User: The target is an RNase H-like HicB family nuclease from Glycomyces.

Target sequence: MKAYTAIVGPKDGEWFPVEVPEVPGVFTQGRDLAEVEEMAREAVSLMTDIPIAEVAIRIEDHRYQAA

Starting nanobody, numbered sequentially rather than by an antibody scheme: QVQLVETGGGLVQPGGSLRLSCTASGFTVISSLMNWVRQAPGKGLEWLSGIGGTLANTYYADSVKGRFTISRDNAKNTLYLQMNSLQPDDTAVYFCAKAPPGGIYWIGDLAVLAYWGQGTQVTVSS

A model of the two together, with the target as the first chain:
Amino acid sequence: MKAYTAIVGPKDGEWFPVEVPEVPGVFTQGRDLAEVEEMAREAVSLMTDIPIAEVAIRIEDHRYQAA
Amino acid sequence: QVQLVETGGGLVQPGGSLRLSCTASGFTVISSLMNWVRQAPGKGLEWLSGIGGTLANTYYADSVKGRFTISRDNAKNTLYLQMNSLQPDDTAVYFCAKAPPGGIYWIGDLAVLAYWGQGTQVTVSS
Repeated sequence: MKAYTAIVGPKDGEWFPVEVPEVPGVFTQGRDLAEVEEMAREAVSLMTDIPIAEVAIRIEDHRYQAA
Repeated sequence: QVQLVETGGGLVQPGGSLRLSCTASGFTVISSLMNWVRQAPGKGLEWLSGIGGTLANTYYADSVKGRFTISRDNAKNTLYLQMNSLQPDDTAVYFCAKAPPGGIYWIGDLAVLAYWGQGTQVTVSS
């Protein structure tokens, strides 16, 4: 199992933006933290060909700069 | 509703510079991977550059790396493309674009871009 970081930015409308720095150039969004984790795991699996079940996600909250 | 409006195009001589602007409404530019794309006369779309997320990482196609610089002003909700050392083959309509929310996007993937501005014409001619 390989661990990846989901950087979660400020909410805009319904969506939290998500970046995975270990997979440069990938971006997704989620409406809550559970969806953020799932979208990040799916994005990593798509870009690395690692099965989804083998992807571990650690969420880092970067939303402290909200307006 | 999402709107994107490009400005700043024009006629410039080879070797010249222009700065394009893309003013966004209906979302914040920090929340999306924002892209510049161009279409030369009679040609397909060419992805040029992207800037994304809270980390503000920047990405460039090899054809423009070193000459073009993407940036944004979050307070004005505006995306910029600084274009230097322009050549005649940079002549094109330039668009800013973004993907819809809820999907997975990766840099350079034109197929996922759903929201586009009307474009601004850049013409490089001696």

Model: All structures and outcomes here are computed predictions, without experimental confirmation.

User: With phenylalanine in place of Tyr59 and valine in place of Tyr105, does the binder attach better?

Model: Yes, it is predicted to, and this becomes the reference, the design that later mutations build on. In CDR2, Phe59 gives up a hydrogen bond to the target's Gly25 backbone but rests against both Pro24 and Gly25. In CDR3, Val105 keeps the backbone pairing with target Phe27. Neither mutation can be credited alone.

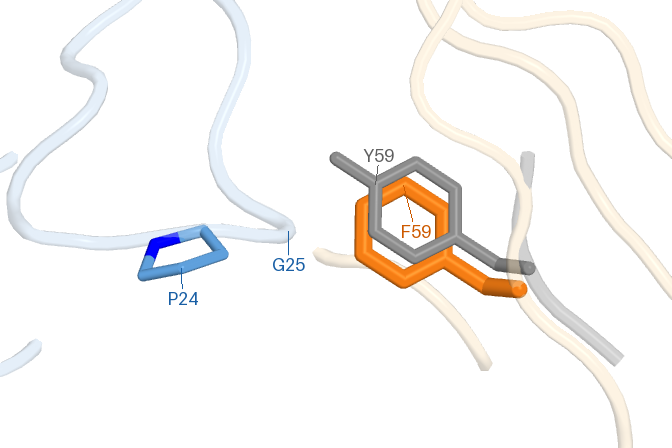
Phenylalanine (orange) in place of Tyr59 (gray), with target Pro24 and Gly25 (blue). Only one of the repeated predictions is pictured each time, with dashes for its possible hydrogen bonds; only those that persist from model to model count as bonds in the text.

User: Is the binder stronger or weaker with threonine in place of Pro101 and asparagine in place of Ile104?

Model: Far weaker in the prediction, with no reliable pose. In the reference's CDR3, Pro101 meets target Trp15, and Ile104 lies against helix residues Met39, Glu42 and Ala43. Polar replacements may suit these largely nonpolar contacts poorly.

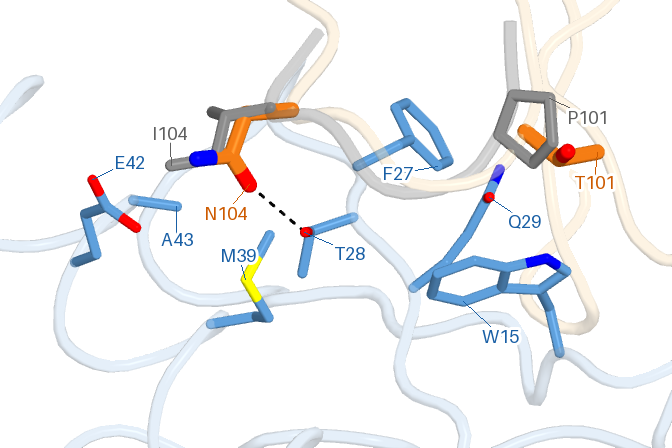
Threonine in place of Pro101 and asparagine in place of Ile104, with target Trp15, Met39 and Ala43.

User: Does glutamate in place of Gly102 make it stick better?

Model: No, predicted binding worsens. Glutamate reaches target Trp15, but glycine's backbone hydrogen bond to Gln29 disappears. A side chain may disturb this stretch of CDR3.

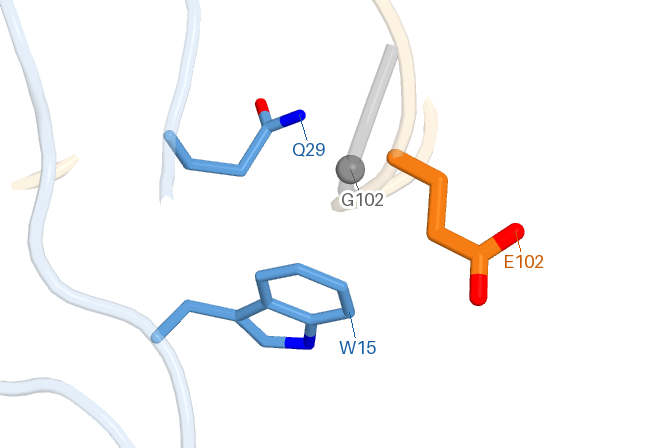
Glutamate in place of Gly102, with target Trp15 and Gln29.

User: Does it attach better with phenylalanine in place of Leu55?

Model: No, it is expected to attach less well. This CDR2 leucine touches target Ile7, Glu19 and Pro21, and its backbone bonds to Glu19. Phenylalanine retains only Ile7, suggesting that the rigid ring fits poorly.

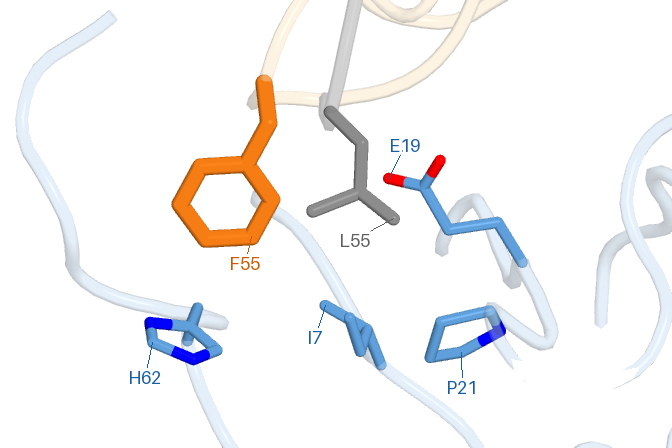
Phenylalanine in place of Leu55, with target Ile7, Glu19 and Pro21.

User: Stronger or weaker with tyrosine in place of Ile104?

Model: Much weaker, as modelled. Tyrosine keeps target Met39, Glu42 and Ala43, reaches Leu46 and adds a hydrogen bond to Glu42, so the contacts do not explain the drop.

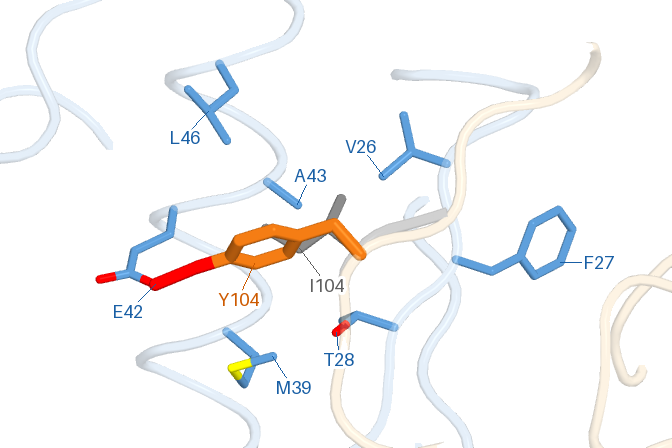
Tyrosine in place of Ile104, with target Met39, Glu42, Ala43 and Leu46.

User: Do asparagine in place of Gly53 and serine in place of Phe59 improve binding?

Model: No, computed binding is far worse. Gly53 in CDR2 only grazes target Glu19 and Phe27, whereas asparagine contacts Pro17 and Glu19, bonding to the latter through its backbone. Ser59, however, loses target Pro24 and Gly25. That loss may dominate, though the two effects are not separated.

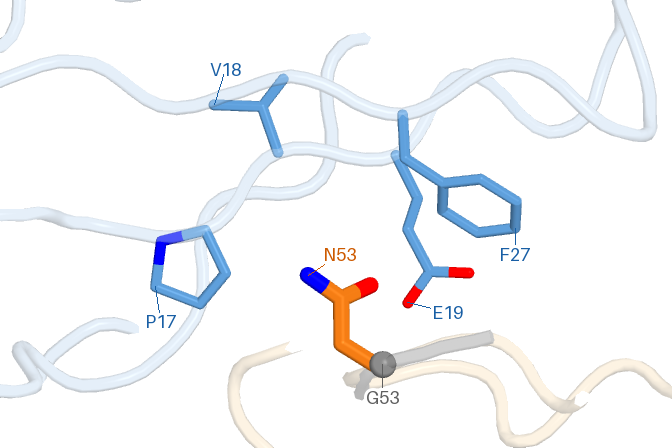
Asparagine in place of Gly53, with target Pro17, Glu19 and Phe27.

User: Does it attach better with valine in place of Phe59?

Model: No, predicted attachment is far poorer, and the binder's placement becomes uncertain. Valine is hydrophobic but probably too short to cover target Pro24 and Gly25 as a flat ring does.

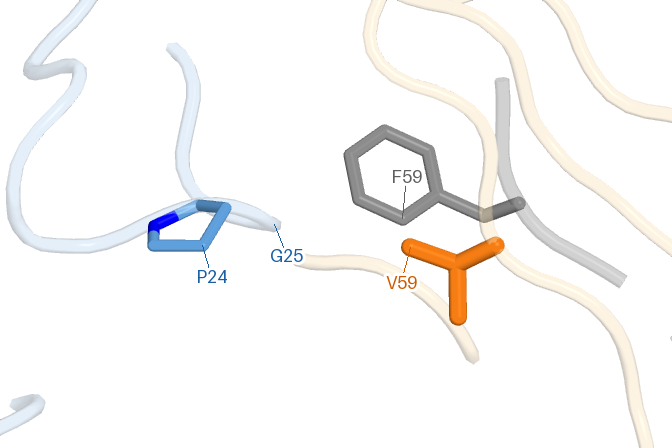
Valine in place of Phe59, with target Pro24 and Gly25.

User: Stronger or weaker with asparagine in place of Gly52 and histidine in place of Leu55?

Model: Far weaker by prediction, and no dependable complex emerges. Asparagine may crowd the spot where Gly52 skims target Glu19, while the more polar histidine may spoil leucine's fit against target Ile7 and Pro21. Either could be responsible.

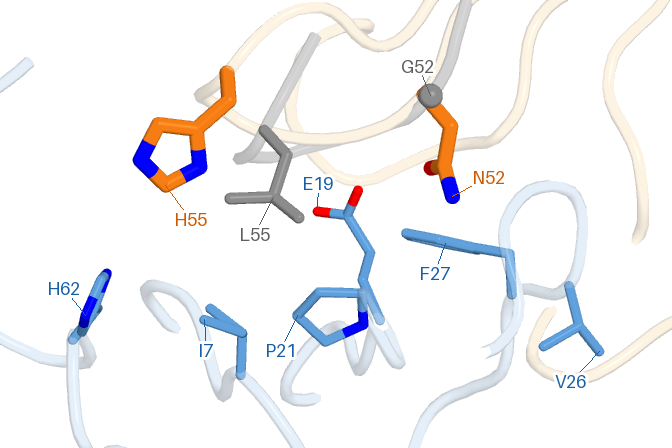
Asparagine in place of Gly52 and histidine in place of Leu55, overlaid on the reference pose, with target Ile7, Glu19 and Pro21.

User: Does arginine in place of Gly52 make it stick better?

Model: No, expected binding falls sharply, leaving no trustworthy pose. Arginine could in principle pair with the target's nearby Glu19, but this CDR2 position may lack room for it.

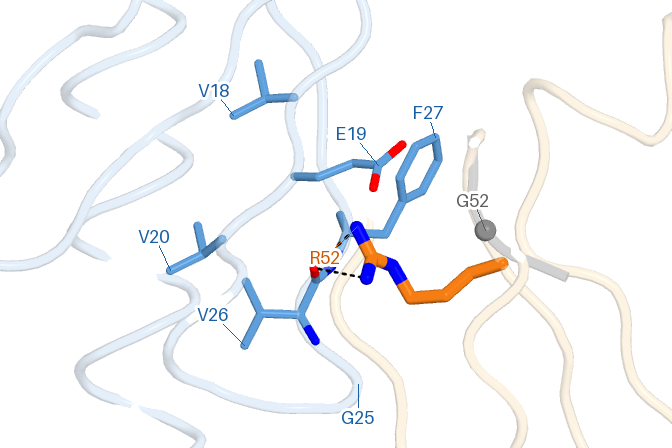
Arginine in place of Gly52, with target Glu19 and Phe27.

User: Does it attach better with lysine in place of Gly53?

Model: No, modelled attachment is poorer. Where glycine makes little contact, lysine lies against target Pro17 and Phe27 and hydrogen-bonds with Glu19 and the Thr28 backbone. Binder Thr54 and Gly103 also gain contacts, which leaves the decline unexplained.

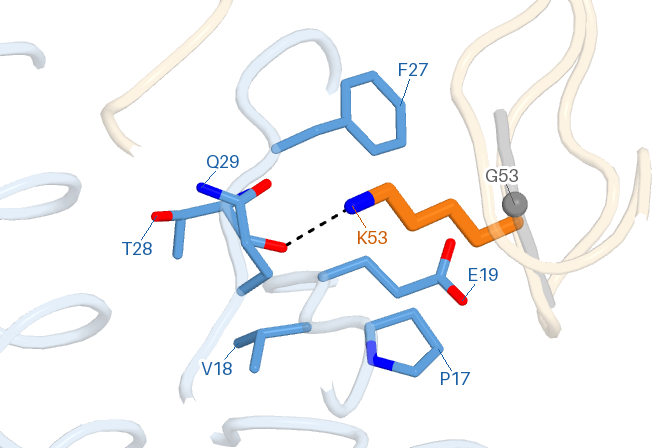
Lysine in place of Gly53, with target Pro17, Glu19, Phe27 and Thr28.

User: Stronger or weaker with leucine in place of Val105?

Model: Weaker, as predicted by the model. Leucine keeps the backbone pairing with target Phe27 and adds packing there, but binder Leu55 loses target Pro21. Valine, branched close to the backbone, may better support a strand-like shape.

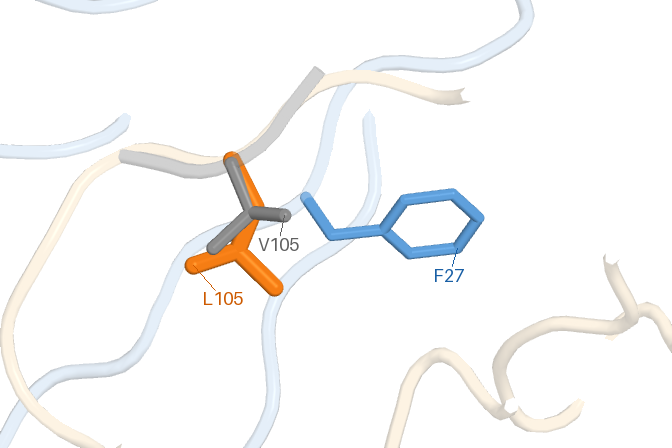
Leucine in place of Val105, with target Phe27.

User: Does glycine in place of Val105 improve binding?

Model: No, predicted binding is much worse, and the binder has no clear placement. Although valine bonds to target Phe27 through its backbone, glycine probably leaves the segment too flexible to hold that pairing.

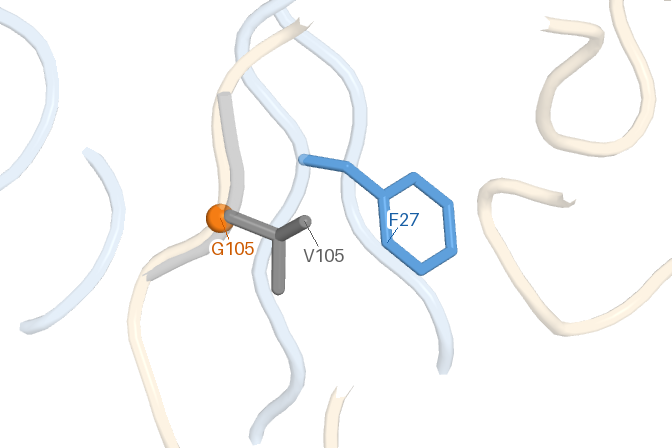
Glycine in place of Val105, with target Phe27.

User: Does it attach better with histidine in place of Gly102?

Model: No, it is computed to attach less well. Histidine touches target Trp15 and Gln29, and the backbone bond to Gln29 shifts to binder Gly103. As with glutamate, the loop seems to prefer glycine's conformational freedom to extra contact.

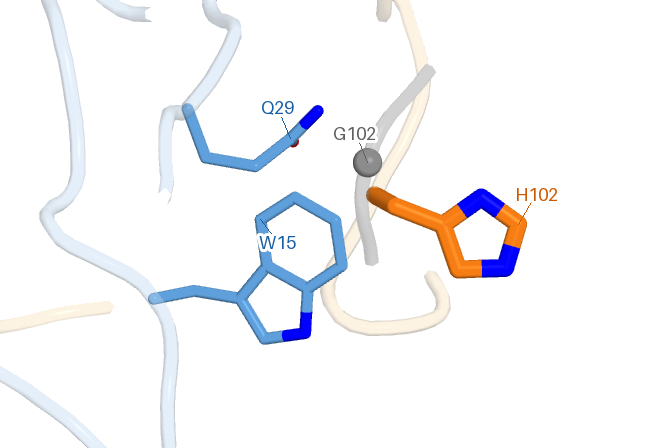
Histidine in place of Gly102, with target Trp15 and Gln29.

User: Stronger or weaker with leucine in place of Trp106?

Model: Stronger in the prediction, so this becomes the reference. Both side chains reach from CDR3 to target Val26, Leu46 and Met47. With the partners unchanged, the smaller leucine may simply fit this hydrophobic patch more comfortably.

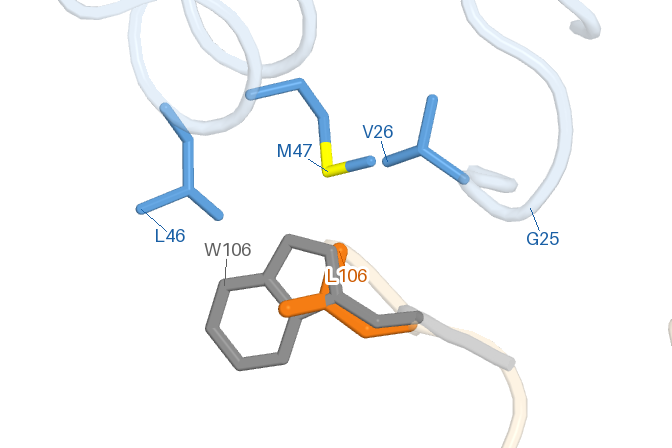
Leucine in place of Trp106, with target Val26, Leu46 and Met47.

User: Do valine in place of Ser31 and asparagine in place of Ile107 make it stick better?

Model: No, modelled binding is far worse. In CDR1, Val31 gains target Pro17 but loses serine's hydrogen bond to Asp12. Asn107 keeps the backbone pairing with target Gly25. Elsewhere, binder Thr28 loses packing against Asp12, while Thr54 gains a bond to target Glu19. The missing hydroxyl or the added polarity in CDR3 could each matter.

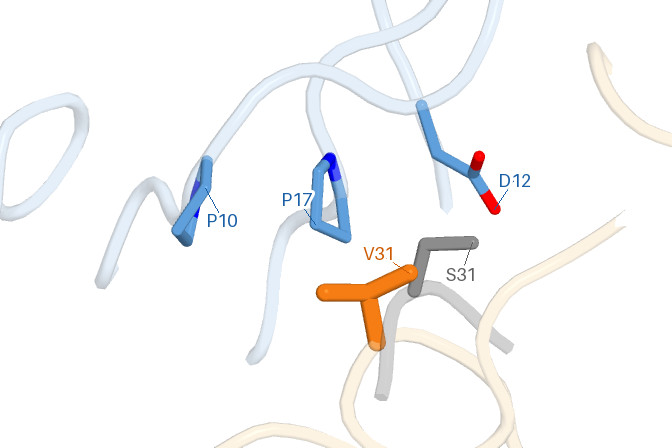
Valine in place of Ser31, with target Asp12 and Pro17.

User: Does it attach better with isoleucine in place of Pro101?

Model: No, predicted attachment weakens. Both residues touch target Trp15, so contacts offer no explanation. Proline's ring may help hold CDR3 in shape.

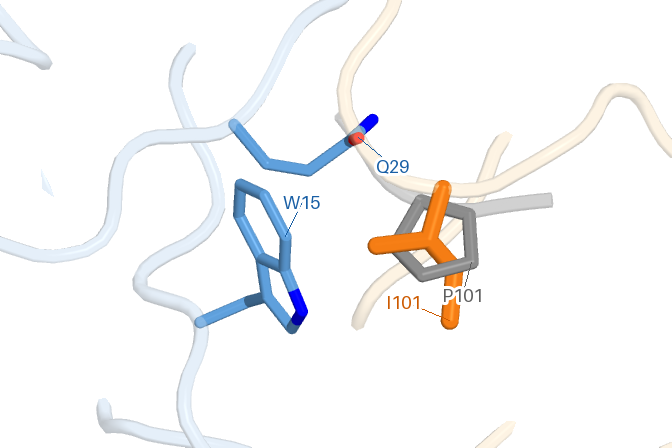
Isoleucine in place of Pro101, with target Trp15 and Gln29.

User: Stronger or weaker with asparagine in place of the binder's Thr28?

Model: Neither: it is expected to bind about equally, and the reference keeps threonine. Both small polar residues touch target Asp12 from CDR1 and hydrogen-bond to it through backbone and side chain.

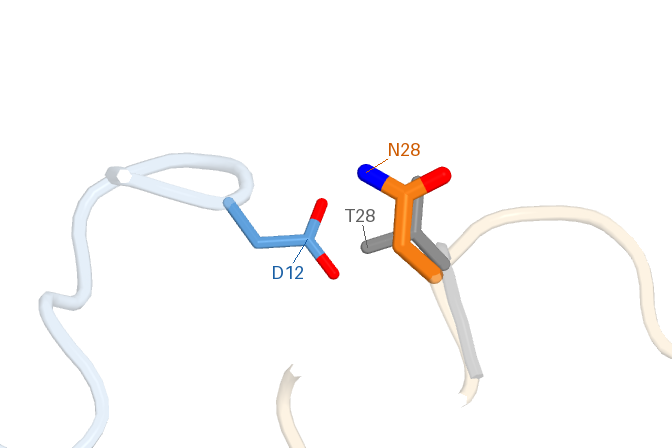
Asparagine in place of binder Thr28, with target Asp12.

User: Does leucine in place of Thr54 improve binding?

Model: Yes, predicted binding improves, making this the reference. Leucine keeps CDR2's backbone bond to target Glu19 and adds packing against Ile7, Gly9, Pro17 and Glu19. Covering this largely nonpolar surface probably outweighs the packing lost between binder Thr28 and target Asp12.

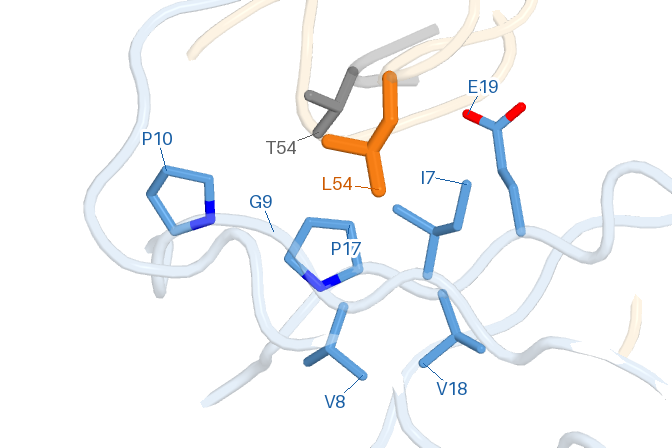
Leucine in place of Thr54, with target Ile7, Gly9, Pro17 and Glu19.

User: Does it attach better with tyrosine in place of Phe59?

Model: No, computed attachment is about as before, so phenylalanine stays. Tyrosine regains the hydrogen bond to the target's Gly25 backbone and still touches Gly25 and Phe27, but loses Pro24. The even trade hints that Val105 drove the first round's gain, though the surrounding design has since changed.

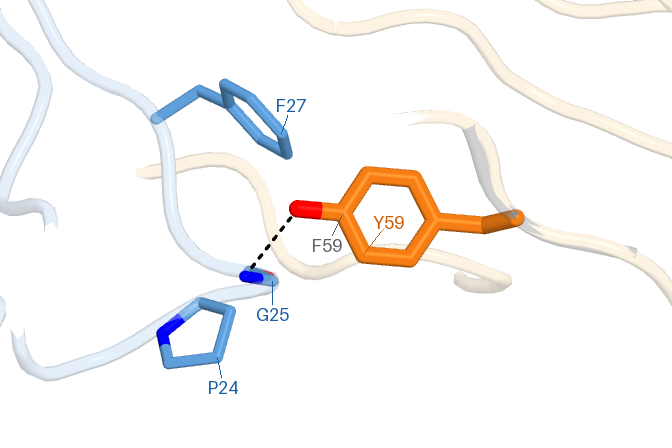
Tyrosine in place of Phe59, with target Pro24, Gly25 and Phe27.

User: Which design is best overall?

Model: The one carrying Leu54, Phe59, Val105 and Leu106, which is predicted to bind far better than the starting nanobody, in a confidently modelled complex.

Final sequence: QVQLVETGGGLVQPGGSLRLSCTASGFTVISSLMNWVRQAPGKGLEWLSGIGGLLANTFYADSVKGRFTISRDNAKNTLYLQMNSLQPDDTAVYFCAKAPPGGIVLIGDLAVLAYWGQGTQVTVSS

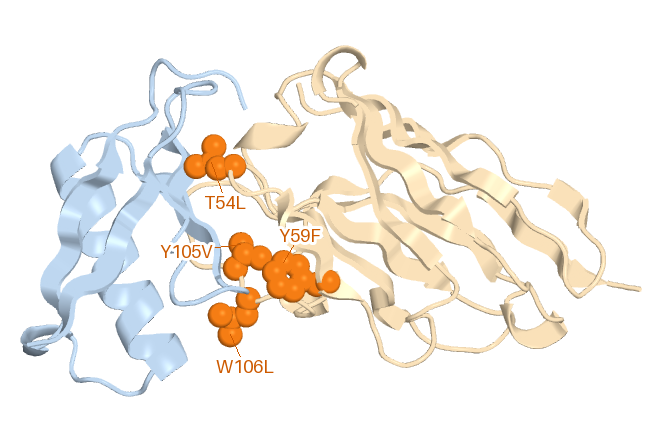
The final complex, with the target pale blue, the binder pale orange and the mutated side chains as orange spheres.

User: What does this target want from a binder?

Model: The predictions favor a CDR3 whose backbone pairs with target Phe27 and Gly25 through positions 105 and 107, with valine preferred to leucine or glycine at 105. Medium-sized aliphatic residues at 104 and 106 do better against the target's helical surface than the aromatics tried. Pro101 and Gly102 are best kept beside target Trp15 and Gln29.

In CDR2, they favor leucines at 54 and 55 around target Glu19, an aromatic ring at 59 over Gly25, and glycines at 52 and 53. In CDR1, small hydrogen-bonding residues at 28 and 31 appear to suit target Asp12, though Ser31 is never changed alone.

They argue against enlarging the glycines at 52, 53 and 102, removing the ring at 59, or adding bulk merely to gain contacts, since several variants touch more of the target yet are predicted to bind less well.